# Mutating an antibody Fv against TnpV

The target is the TnpV protein from Clostridia, possibly just one domain of it.

Target sequence: MKDEFISKVGIYGQMHYRYLRENKPSVLGVMRMKGTLRQYLEEVNADAEEMLARLESEMAKSEGVTEALKRQDQMAWVQRKNNIRSRAMEIVQAEVIYV

Starting Fv, numbered sequentially along each chain: VH: EVQLQQSGAELVKPGASVKLSCTASGFTPKIHADHWVKQRPEQGLEWIGRIHTTIGDAKYDPKFQGKATITADTSSNSAYLQLSSLTSEDTAVYYCSRRGYSDDFGYWGQGTLVTVSA VL: DIQMTQSPSSLSASLGGKVTITCKASQDVGYFLAWYQHKPGKGPRLLIHYITLLLPGIPSRFSGSGSGRDYSFSISNLEPEDIATYYCLQSGSTPTFGGGTKLEIK

A model of the two together, with the target as the first chain:
């Protein structure tokens, strides 16, 4: 209710907001009082997006998940991309979102 | 390019305290954690703790609870390690490390030697 | 704490050769395993993170592998600049380093 802007923050910022509400409500309250909460959550979201993109790129490169693979075996390509995103998301959650 | 510059070597007496600094330049990302790591002479690396610079909470390895205090100053882009009640066991090189864009220990300082001698 | 048992503690190899260093964790560390190079007078240098991923600018002759509790790091085509001490690091919980491996080139 008090933080109506939350729906306009990206999904990773929203996840961090819920984490703060459940685990660090005094921190959330201070940021709300200072008027810095929205910008902070937007920065968390941007950092999470960038980290996810970098990890997905690094994993795809390391594991041979390329456009050539997509042309050769589209099903395998999709399965590997989904696995990559899942692993990258787990890392981003542990290091950026749920901290 | 990110560079972490650490304060100079310290020669201190047992029982005293010392405060080491680590200042970053050329830095992104906006949200980061600063870590401190100890290396005793001829020994391996040992994690001391870290601080989340925006939230301001610090976490420590239990061995360093009461020995180490980690703080940060976002206006100067700096982190600090204070060591109290120094003994010969605190003689070591101390490193700071900061989260990069895709890794939690992405950047490292050059190290600061602390020598505790009577 | 998760203990990291790194082997060997030191090793000597010939230029152009290959070496392998291992770390065994006391518990599963998930993806949170990294390898560092440390030279005297400098801070550690991150080579590999998340078990297998080389950092930009790191030569492909460096590699990492493993899962669960058993992890390996290899350097092929050894060069003089590879003289250093190498460490594994787990950060799946309270970060802990392996004991280090001092590499010498004979």
């Amino acid at each position: 209710m008090k933080d109506e802007f939350i729906s306009k923050v990206g999904i990773y910022g929203q996840m961090h907001y819920r984490y703060l509400r459940e685990n660090k409500p005094s921190v959330l309250g201070v940021m709300r009082m200072k008027g810095t909460l929205r910008q902070y959550l937007e920065e968390v979201n941007a950092d999470a997006e960038e980290m996810l993109a970098r990890l997905e790129s690094e994993m795809a490169k390391s594991e041979g998940v390329t456009e050539a693979l997509k042309r050769q075996d589209q099903m395998a390509w999709v399965q590997r991309k989904n696995n990559i995103r899942s692993r990258a998301m787990e890392i981003v959650q542990a290091e950026v979102i749920y901290v | 390019e990110v560079q972490l510059q650490q304060s100079g070597a310290e020669l201190v007496k047992p029982g005293a305290s010392v405060k080491l600094s680590c200042t970053a330049s050329g830095f992104t990302p906006k949200i980061h954690a600063d870590h401190w790591v100890k290396q005793r002479p001829e020994q391996g690396l040992e994690w001391i703790g870290r601080i989340h610079t925006t939230i301001g909470d610090a976490k420590y390895d239990p061995k360093f609870q009461g020995k180490a205090t980690i703080t940060a100053d976002t206006s100067s882009n700096s982190a600090y390690l204070q060591l109290s009640s120094l003994t010969s066991e605190d003689t070591a090189v101390y490193y700071c490390s900061r989260r990069g864009y895709s890794d939690d220990f992405g950047y490292w300082g050059q190290g600061t030697l602390v020598t505790v001698s009577a | 704490d998760i203990q990291m048992t790194q082997s060997p503690s030191s090793l000597s190899a010939s230029l152009g050769g290959k070496v392998t260093i291992t770390c065994k964790a006391s518990q599963d560390v998930g993806y949170f395993l990294a390898w560092y190079q440390h030279k005297p007078g400098k801070g550690p240098r991150l080579l590999i993170h998340y078990i297998t991923l080389l950092l930009p600018g790191i030569p492909s002759r460096f590699s990492g592998s493993g899962s669960g509790r058993d992890y390996s790091f290899s350097i092929s085509n050894l060069e003089p600049e590879d003289i250093a001490t190498y460490y594994c690091l787990q950060s799946g919980s309270t970060p802990t380093f392996g004991g280090g491996t001092k590499l010498e080139i004979k």

Every structure and binding effect here is computed, not measured.

## Round 1: VH Asp57Ser

VH Asp57, in CDR-H2, forms a salt bridge with the target's Lys24. With Asp57Ser, the modelled complex seems more loosely bound, so the starting design stays.

Serine makes no lasting contact, and VH Ile31 also loses its packing against the target's Asp47. Giving up the charge pair is the likely cost.

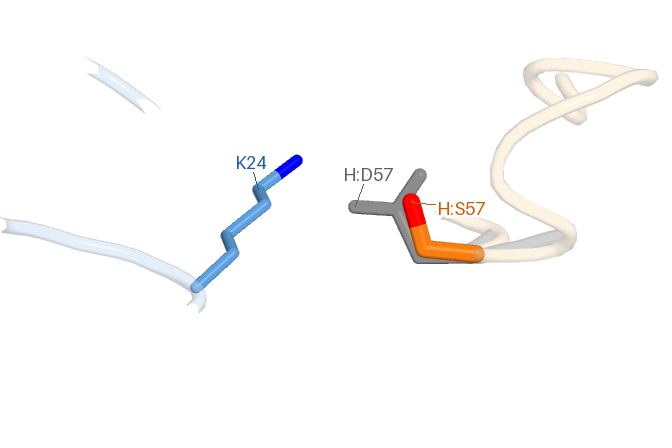
VH Asp57Ser beside the target's Lys24, with the old side chain in gray, the new one in orange and target residues in blue. Dashes in these pictures mark polar contacts in a single prediction; a bond that most other predictions lack is treated as absent in the text.

## Round 2: VH Ile55Ser, Tyr101Trp, Asp104His; VL Tyr31Asn

VH Ile55 rests on the target's Val27, VH Tyr101 lies against Glu50 and Arg54, and VH Asp104 grazes Glu95. VL Tyr31 covers the target's Arg87, Glu90 and Ile91. These mutations are predicted to make the binder inferior to the starting design.

VH Trp101 keeps the same partners, and VH His104 hydrogen-bonds to Glu95. However, the smaller VH Ser55 and VL Asn31 scarcely reach the target, and that lost packing may outweigh the new bond.

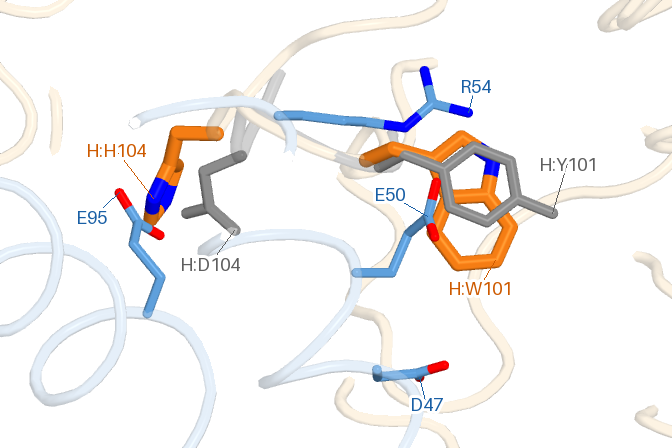
VH Tyr101Trp and Asp104His with the target's Asp47, Glu50, Arg54 and Glu95.

## Round 3: VL Gly92Tyr

VL Gly92, in CDR-L3, has no stable contact with the target. The Gly92Tyr variant is predicted to lower affinity and is dropped.

Tyrosine finds no partner either, so the contacts do not explain the loss.

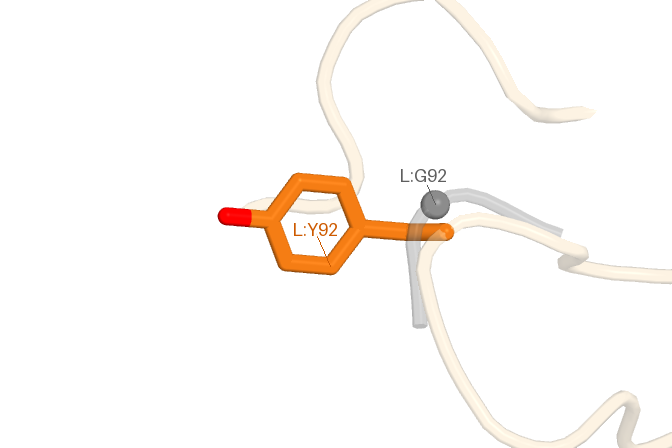
VL Gly92Tyr, with no target residue near enough to draw.

## Round 4: VH Ala33Phe, Ile55Leu, Asp103Ser, Asp104Glu

VH Ala33 makes no lasting contact, VH Ile55 meets the target's Val27, and both aspartates in CDR-H3 skim its Glu95. Following these mutations, the complex shows improved predicted binding, and all four are carried forward.

VH Phe33 reaches the target's Val99, while VH Leu55 spreads across Val27, Met31 and Tyr40. VH Ser103 removes one negative charge near Glu95, although VH Glu104 leaves another close by. Broader hydrophobic contact is a plausible reason, but no single mutation can take the credit.

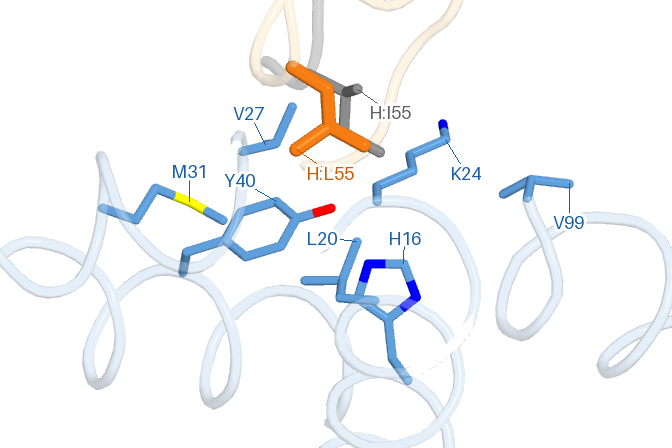
VH Ile55Leu among the target's His16, Leu20, Lys24, Val27, Met31, Tyr40 and Val99.

## Round 5: VH Pro29Leu, Lys30Tyr, Phe33Trp, Leu55Asp

VH Pro29 brushes the target's Asp47, and VH Lys30 lies against Glu43 while its backbone hydrogen-bonds to Asp47. VH Phe33 and Leu55 hold their new hydrophobic contacts. The mutations are expected to render the binder far less potent at binding than the best design so far.

The pose shifts. VH Asp55 gains a salt bridge to the target's Lys24 but loses Met31 and Tyr40. VH Trp33 hardly reaches Val99, and VH Ile31 lets go of Val44 and Asp47. The new charge pair apparently cannot replace so much packing.

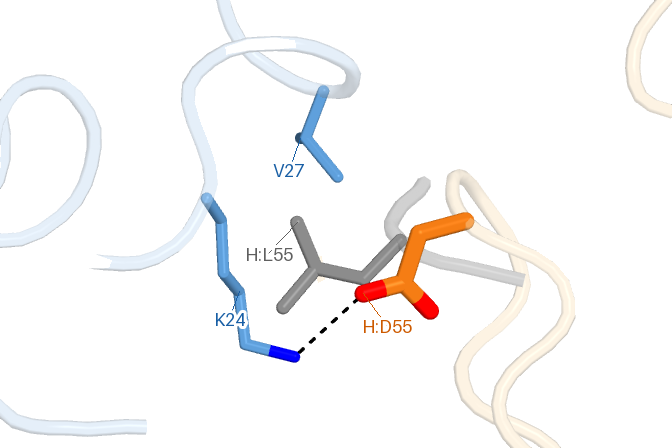
VH Leu55Asp near the target's Lys24 and Val27, with the old binder laid onto the new pose.

## Round 6: VH Pro29His, Tyr101Arg; VL Tyr50Leu, Thr52Gln

VH Pro29 and VL Thr52 only graze the target, and VH Tyr101 lies against its Glu50 and Arg54. VL Tyr50 contacts the target's Leu55, Ile91 and Glu95, hydrogen-bonding to the last. With these mutations, the modelled complex seems about as tightly bound, and the round 4 design stays.

VH Arg101 pairs with Glu50 but sits near the like-charged Arg54, while VL Leu50 keeps only Ile91. Gains and losses may cancel.

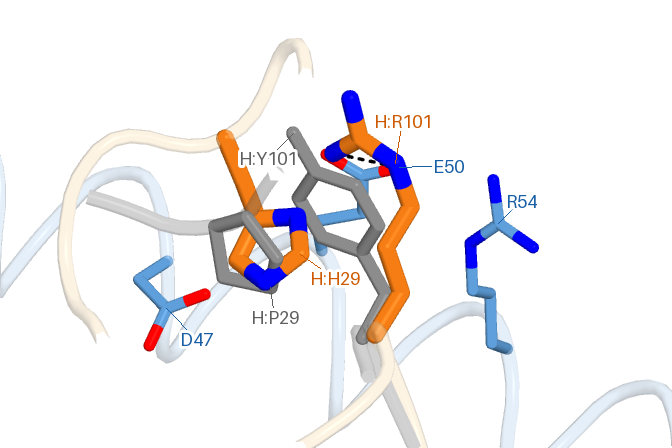
VH Tyr101Arg and Pro29His with the target's Asp47, Glu50 and Arg54.

## Round 7: VH Thr28Ser

VH Thr28, in CDR-H1, has no regular partner on the target. Thr28Ser leaves predicted binding on par with the best design so far and is not kept.

Serine stays clear of the target too, which probably explains the tolerance, although VH Ile31 loses its packing against the target's Asp47.

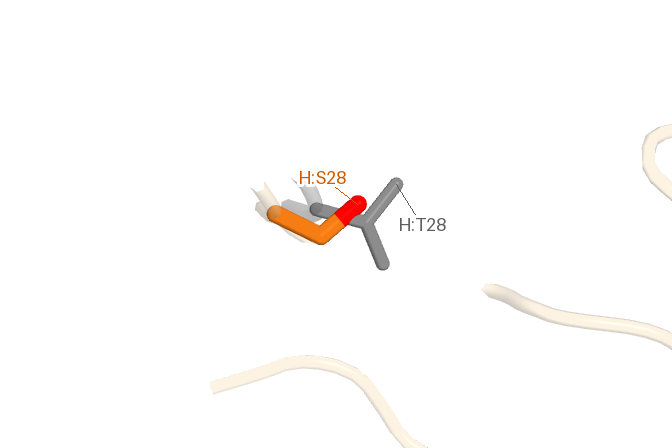
VH Thr28Ser, with no target residue within drawing range.

## Round 8: VH Lys30Arg

VH Lys30 touches the target's Glu43 and makes a backbone hydrogen bond to Asp47. The Lys30Arg variant is computed to roughly preserve affinity, so lysine stays.

Arginine retains both interactions, reaches the target's Ala46 and forms a salt bridge with Asp47. Exposed charge pairs often add little because water competes for them, which may apply here.

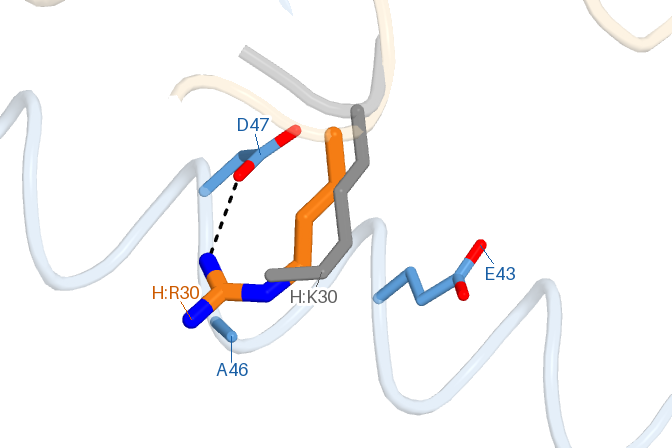
VH Lys30Arg beside the target's Glu43, Ala46 and Asp47.

## Round 9: VH Phe105Arg

VH Phe105, in CDR-H3, makes no sustained contact with the target. Following Phe105Arg, the complex shows improved binding in the prediction, and this becomes the best design so far.

Arginine does not engage the target either, but other contacts rearrange. VH Tyr101 moves onto the target's Asp47 and Val96, VH Leu55 trades Met31 for Leu20, and VH Ile31 releases Asp47. In this design, VH Glu104 forms a salt bridge with the target's Arg54. The benefit seems indirect, perhaps from a change in how CDR-H3 sits.

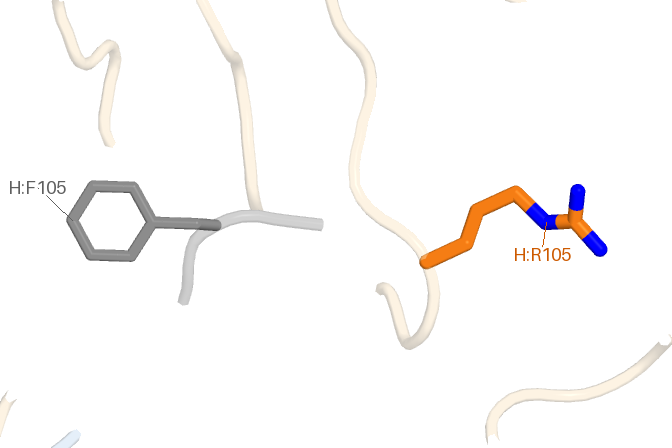
VH Phe105Arg, with the old binder laid onto the new pose and no target residue close enough to draw.

## Round 10: VH Ser102Gly

VH Ser102, in CDR-H3, rests against the target's Glu50. Ser102Gly is expected to leave the binder about equally potent at binding, and is not adopted.

Glycine gives up that contact but makes a backbone hydrogen bond to the target's Arg54, plausibly an even trade.

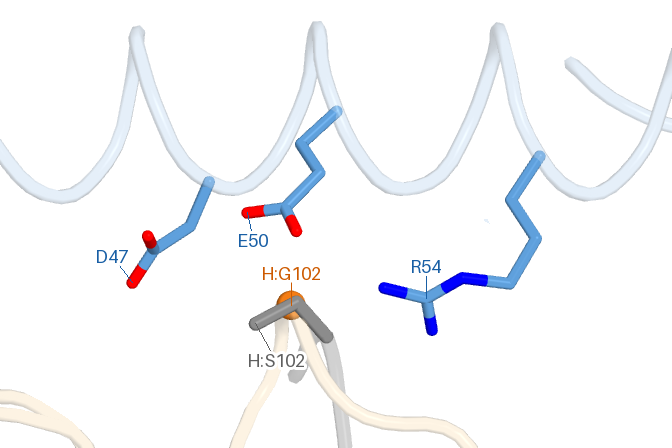
VH Ser102Gly with the target's Asp47, Glu50 and Arg54.

## Round 11: VH Leu55Asn, Ser102Gln; VL Tyr50Phe, Leu53Trp

VH Leu55 nestles against the target's Leu20, Val27 and Tyr40, and VH Ser102 meets Glu50. VL Tyr50 hydrogen-bonds to the target's Glu95, and VL Leu53 rests on Met59. With these mutations, the modelled complex seems much more loosely bound.

VH Asn55 keeps only Val27, VH Gln102 leaves Glu50, and VL Phe50 lacks the hydroxyl for its bond. VL Trp53 finds the target's Arg54, Leu55 and Glu58, but VL Tyr31 loses Arg87 and Glu90. Weakening both chains' contacts at once probably explains the large drop.

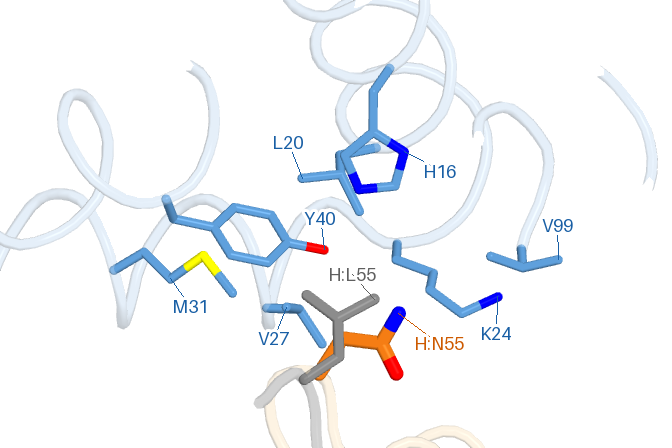
VH Leu55Asn among the target's His16, Leu20, Lys24, Val27, Met31, Tyr40 and Val99.

## Round 12: VH Thr54Val, Asp57Thr, Tyr101Asp, Ser102Arg

In CDR-H2, Thr54 touches the target's Tyr40 and Asp57 pairs with its Lys24. In CDR-H3, Tyr101 meets the target's Asp47 and Val96, and Ser102 its Glu50. Predicted binding is on par with the best design so far, which stays.

VH Val54 keeps Tyr40, VH Thr57 loses the salt bridge, and VH Asp101 disengages. VH Arg102 forms salt bridges with both Asp47 and Glu50, plus a backbone hydrogen bond to Arg54, which may offset the losses.

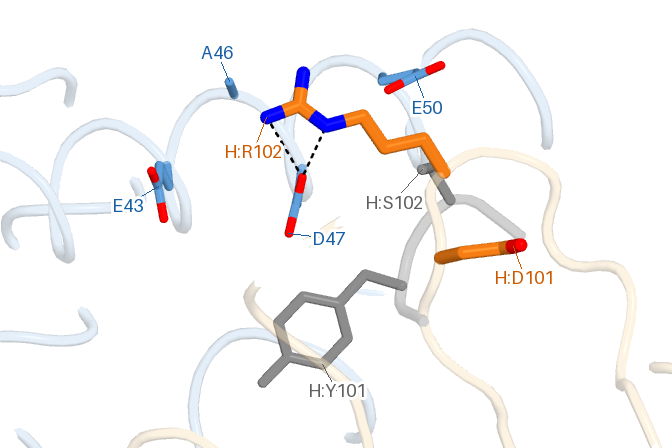
VH Tyr101Asp and Ser102Arg near the target's Glu43, Ala46, Asp47 and Glu50, with the old binder laid onto the new pose.

## Round 13: VH Ile31Ala, Arg50Gly, Tyr101His; VL Leu53Phe

VH Ile31 sits against the target's Tyr40, Glu43 and Val44, VH Arg50 skims Val99, and VH Tyr101 meets Asp47 and Val96. VL Leu53 touches the target's Met59. This variant is predicted to lower affinity and is set aside.

VH His101 keeps the same partners and VL Phe53 gains some. But VH Ala31 hardly reaches the helix, VH Gly50 touches nothing, and VH His52 loses its hydrogen bond to Tyr40. A looser hold around Tyr40 is a likely cause.

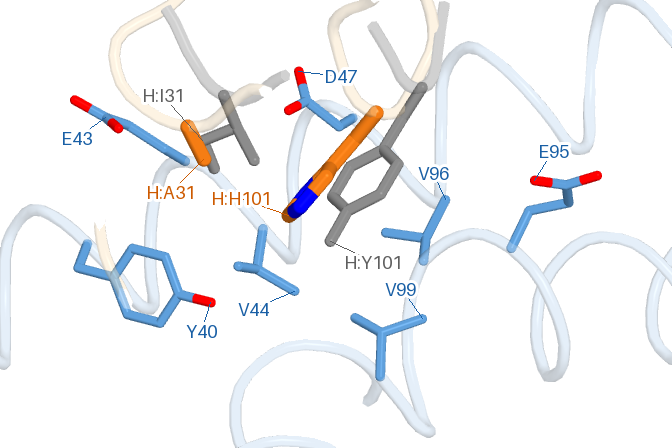
VH Tyr101His and Ile31Ala with the target's Tyr40, Glu43, Val44, Asp47, Glu95, Val96 and Val99.

## Round 14: VH Lys30Tyr, Phe33Tyr, Glu104Phe; VL Phe32Tyr

VH Lys30 and Glu104 form salt bridges with the target's Glu43 and Arg54, respectively, and VH Phe33 touches its Val99. VL Phe32 covers the target's Ile91, Ala94 and Glu95. Following these mutations, the complex shows impaired predicted binding.

VH Tyr30 and Phe104 lie against the target but cannot form salt bridges. VH Tyr33 only grazes Val99, VL Tyr32 keeps just Glu95, and VH His52 loses Tyr40. The added hydroxyls may suit these partly nonpolar spots poorly, though the lost charges could matter as much.

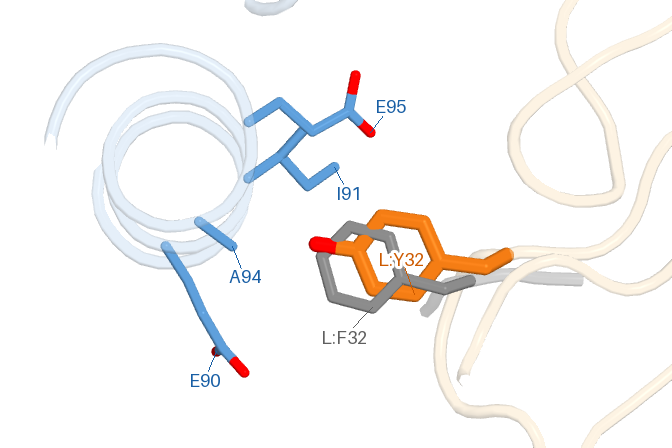
VL Phe32Tyr beside the target's Glu90, Ile91, Ala94 and Glu95.

## Round 15: VH Tyr101Phe

VH Tyr101 lies against the target's Asp47 and Val96. Tyr101Phe is expected to leave binding about as strong as in the best design so far, and tyrosine stays.

Phenylalanine keeps both contacts and adds the target's Val99, suggesting the hydroxyl is dispensable.

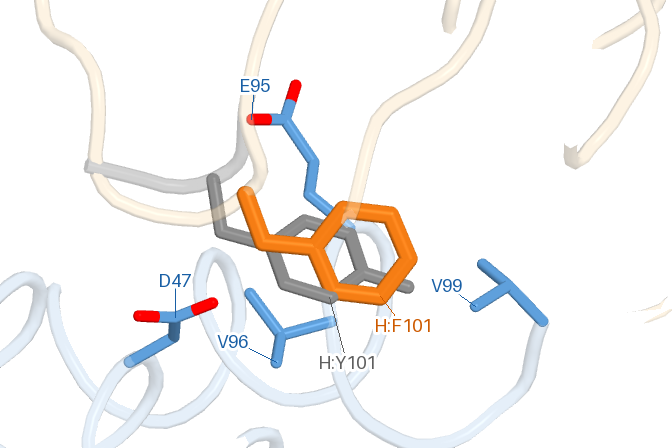
VH Tyr101Phe with the target's Asp47, Glu95, Val96 and Val99.

## Round 16: VH Leu55Gln, Ser102Lys; VL Phe32Leu, Leu53Asp

VH Leu55 contacts the target's Leu20, Val27 and Tyr40, and VH Ser102 its Glu50. VL Phe32 covers the target's Ile91, Ala94 and Glu95, and VL Leu53 its Met59. With these mutations, the modelled complex seems far more loosely bound.

VH Gln55 hydrogen-bonds to Lys24, Tyr40 and the Val99 backbone, and VH Lys102 pairs with Asp47. Yet the Leu20 contact disappears, VL Leu32 loses Ala94, and VL Asp53 lands beside the like-charged Glu58. The polar gains apparently cannot cover lost packing and added repulsion.

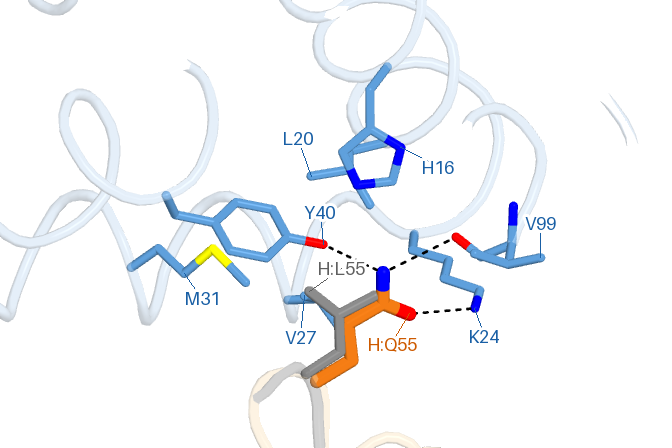
VH Leu55Gln among the target's His16, Leu20, Lys24, Val27, Met31, Tyr40 and Val99.

## The final design and what TnpV wants

The best design overall comes from round 9 and carries VH Ala33Phe, Ile55Leu, Asp103Ser, Asp104Glu and Phe105Arg. Its predicted binding is far better than the starting design's, and its interface is modelled with confidence.

Final sequence: VH: EVQLQQSGAELVKPGASVKLSCTASGFTPKIHFDHWVKQRPEQGLEWIGRIHTTLGDAKYDPKFQGKATITADTSSNSAYLQLSSLTSEDTAVYYCSRRGYSSERGYWGQGTLVTVSA VL: DIQMTQSPSSLSASLGGKVTITCKASQDVGYFLAWYQHKPGKGPRLLIHYITLLLPGIPSRFSGSGSGRDYSFSISNLEPEDIATYYCLQSGSTPTFGGGTKLEIK

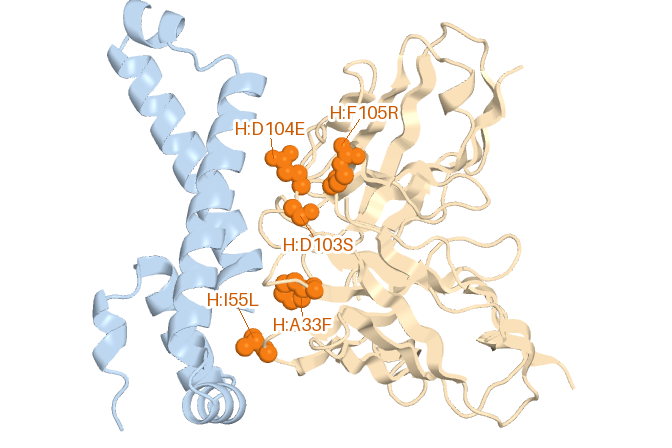
The whole final complex, with the target in pale blue, the binder in pale orange and side chains that differ from the start as orange spheres.

The predictions favor hydrophobic packing on both chains. VH Leu55 covers the target's Leu20, Val27 and Tyr40, with VH Ile31, His52 and Thr54 also gathered around Tyr40 and VH Phe33 on Val99. The rings of VL Tyr31, Phe32 and Tyr50 surround the target's Ile91, although leucine at VL 50 is tolerated in one combination.

They also favor complementary charges: acids at VH 57 and 104 for the target's Lys24 and Arg54, and lysine or arginine at VH 30 near Glu43. Arginine at VH 105 helps without direct contact, while VH 101 and 102 accept some variety.

Avoid small or polar residues at VH 55, smaller side chains at position 31 of either chain, and an acid at VL 53, though these warnings all come from combined mutations. Single mutations argue against serine at VH 57 and tyrosine at VL 92. In these predictions, extra polar bonds seldom repay lost hydrophobic contact.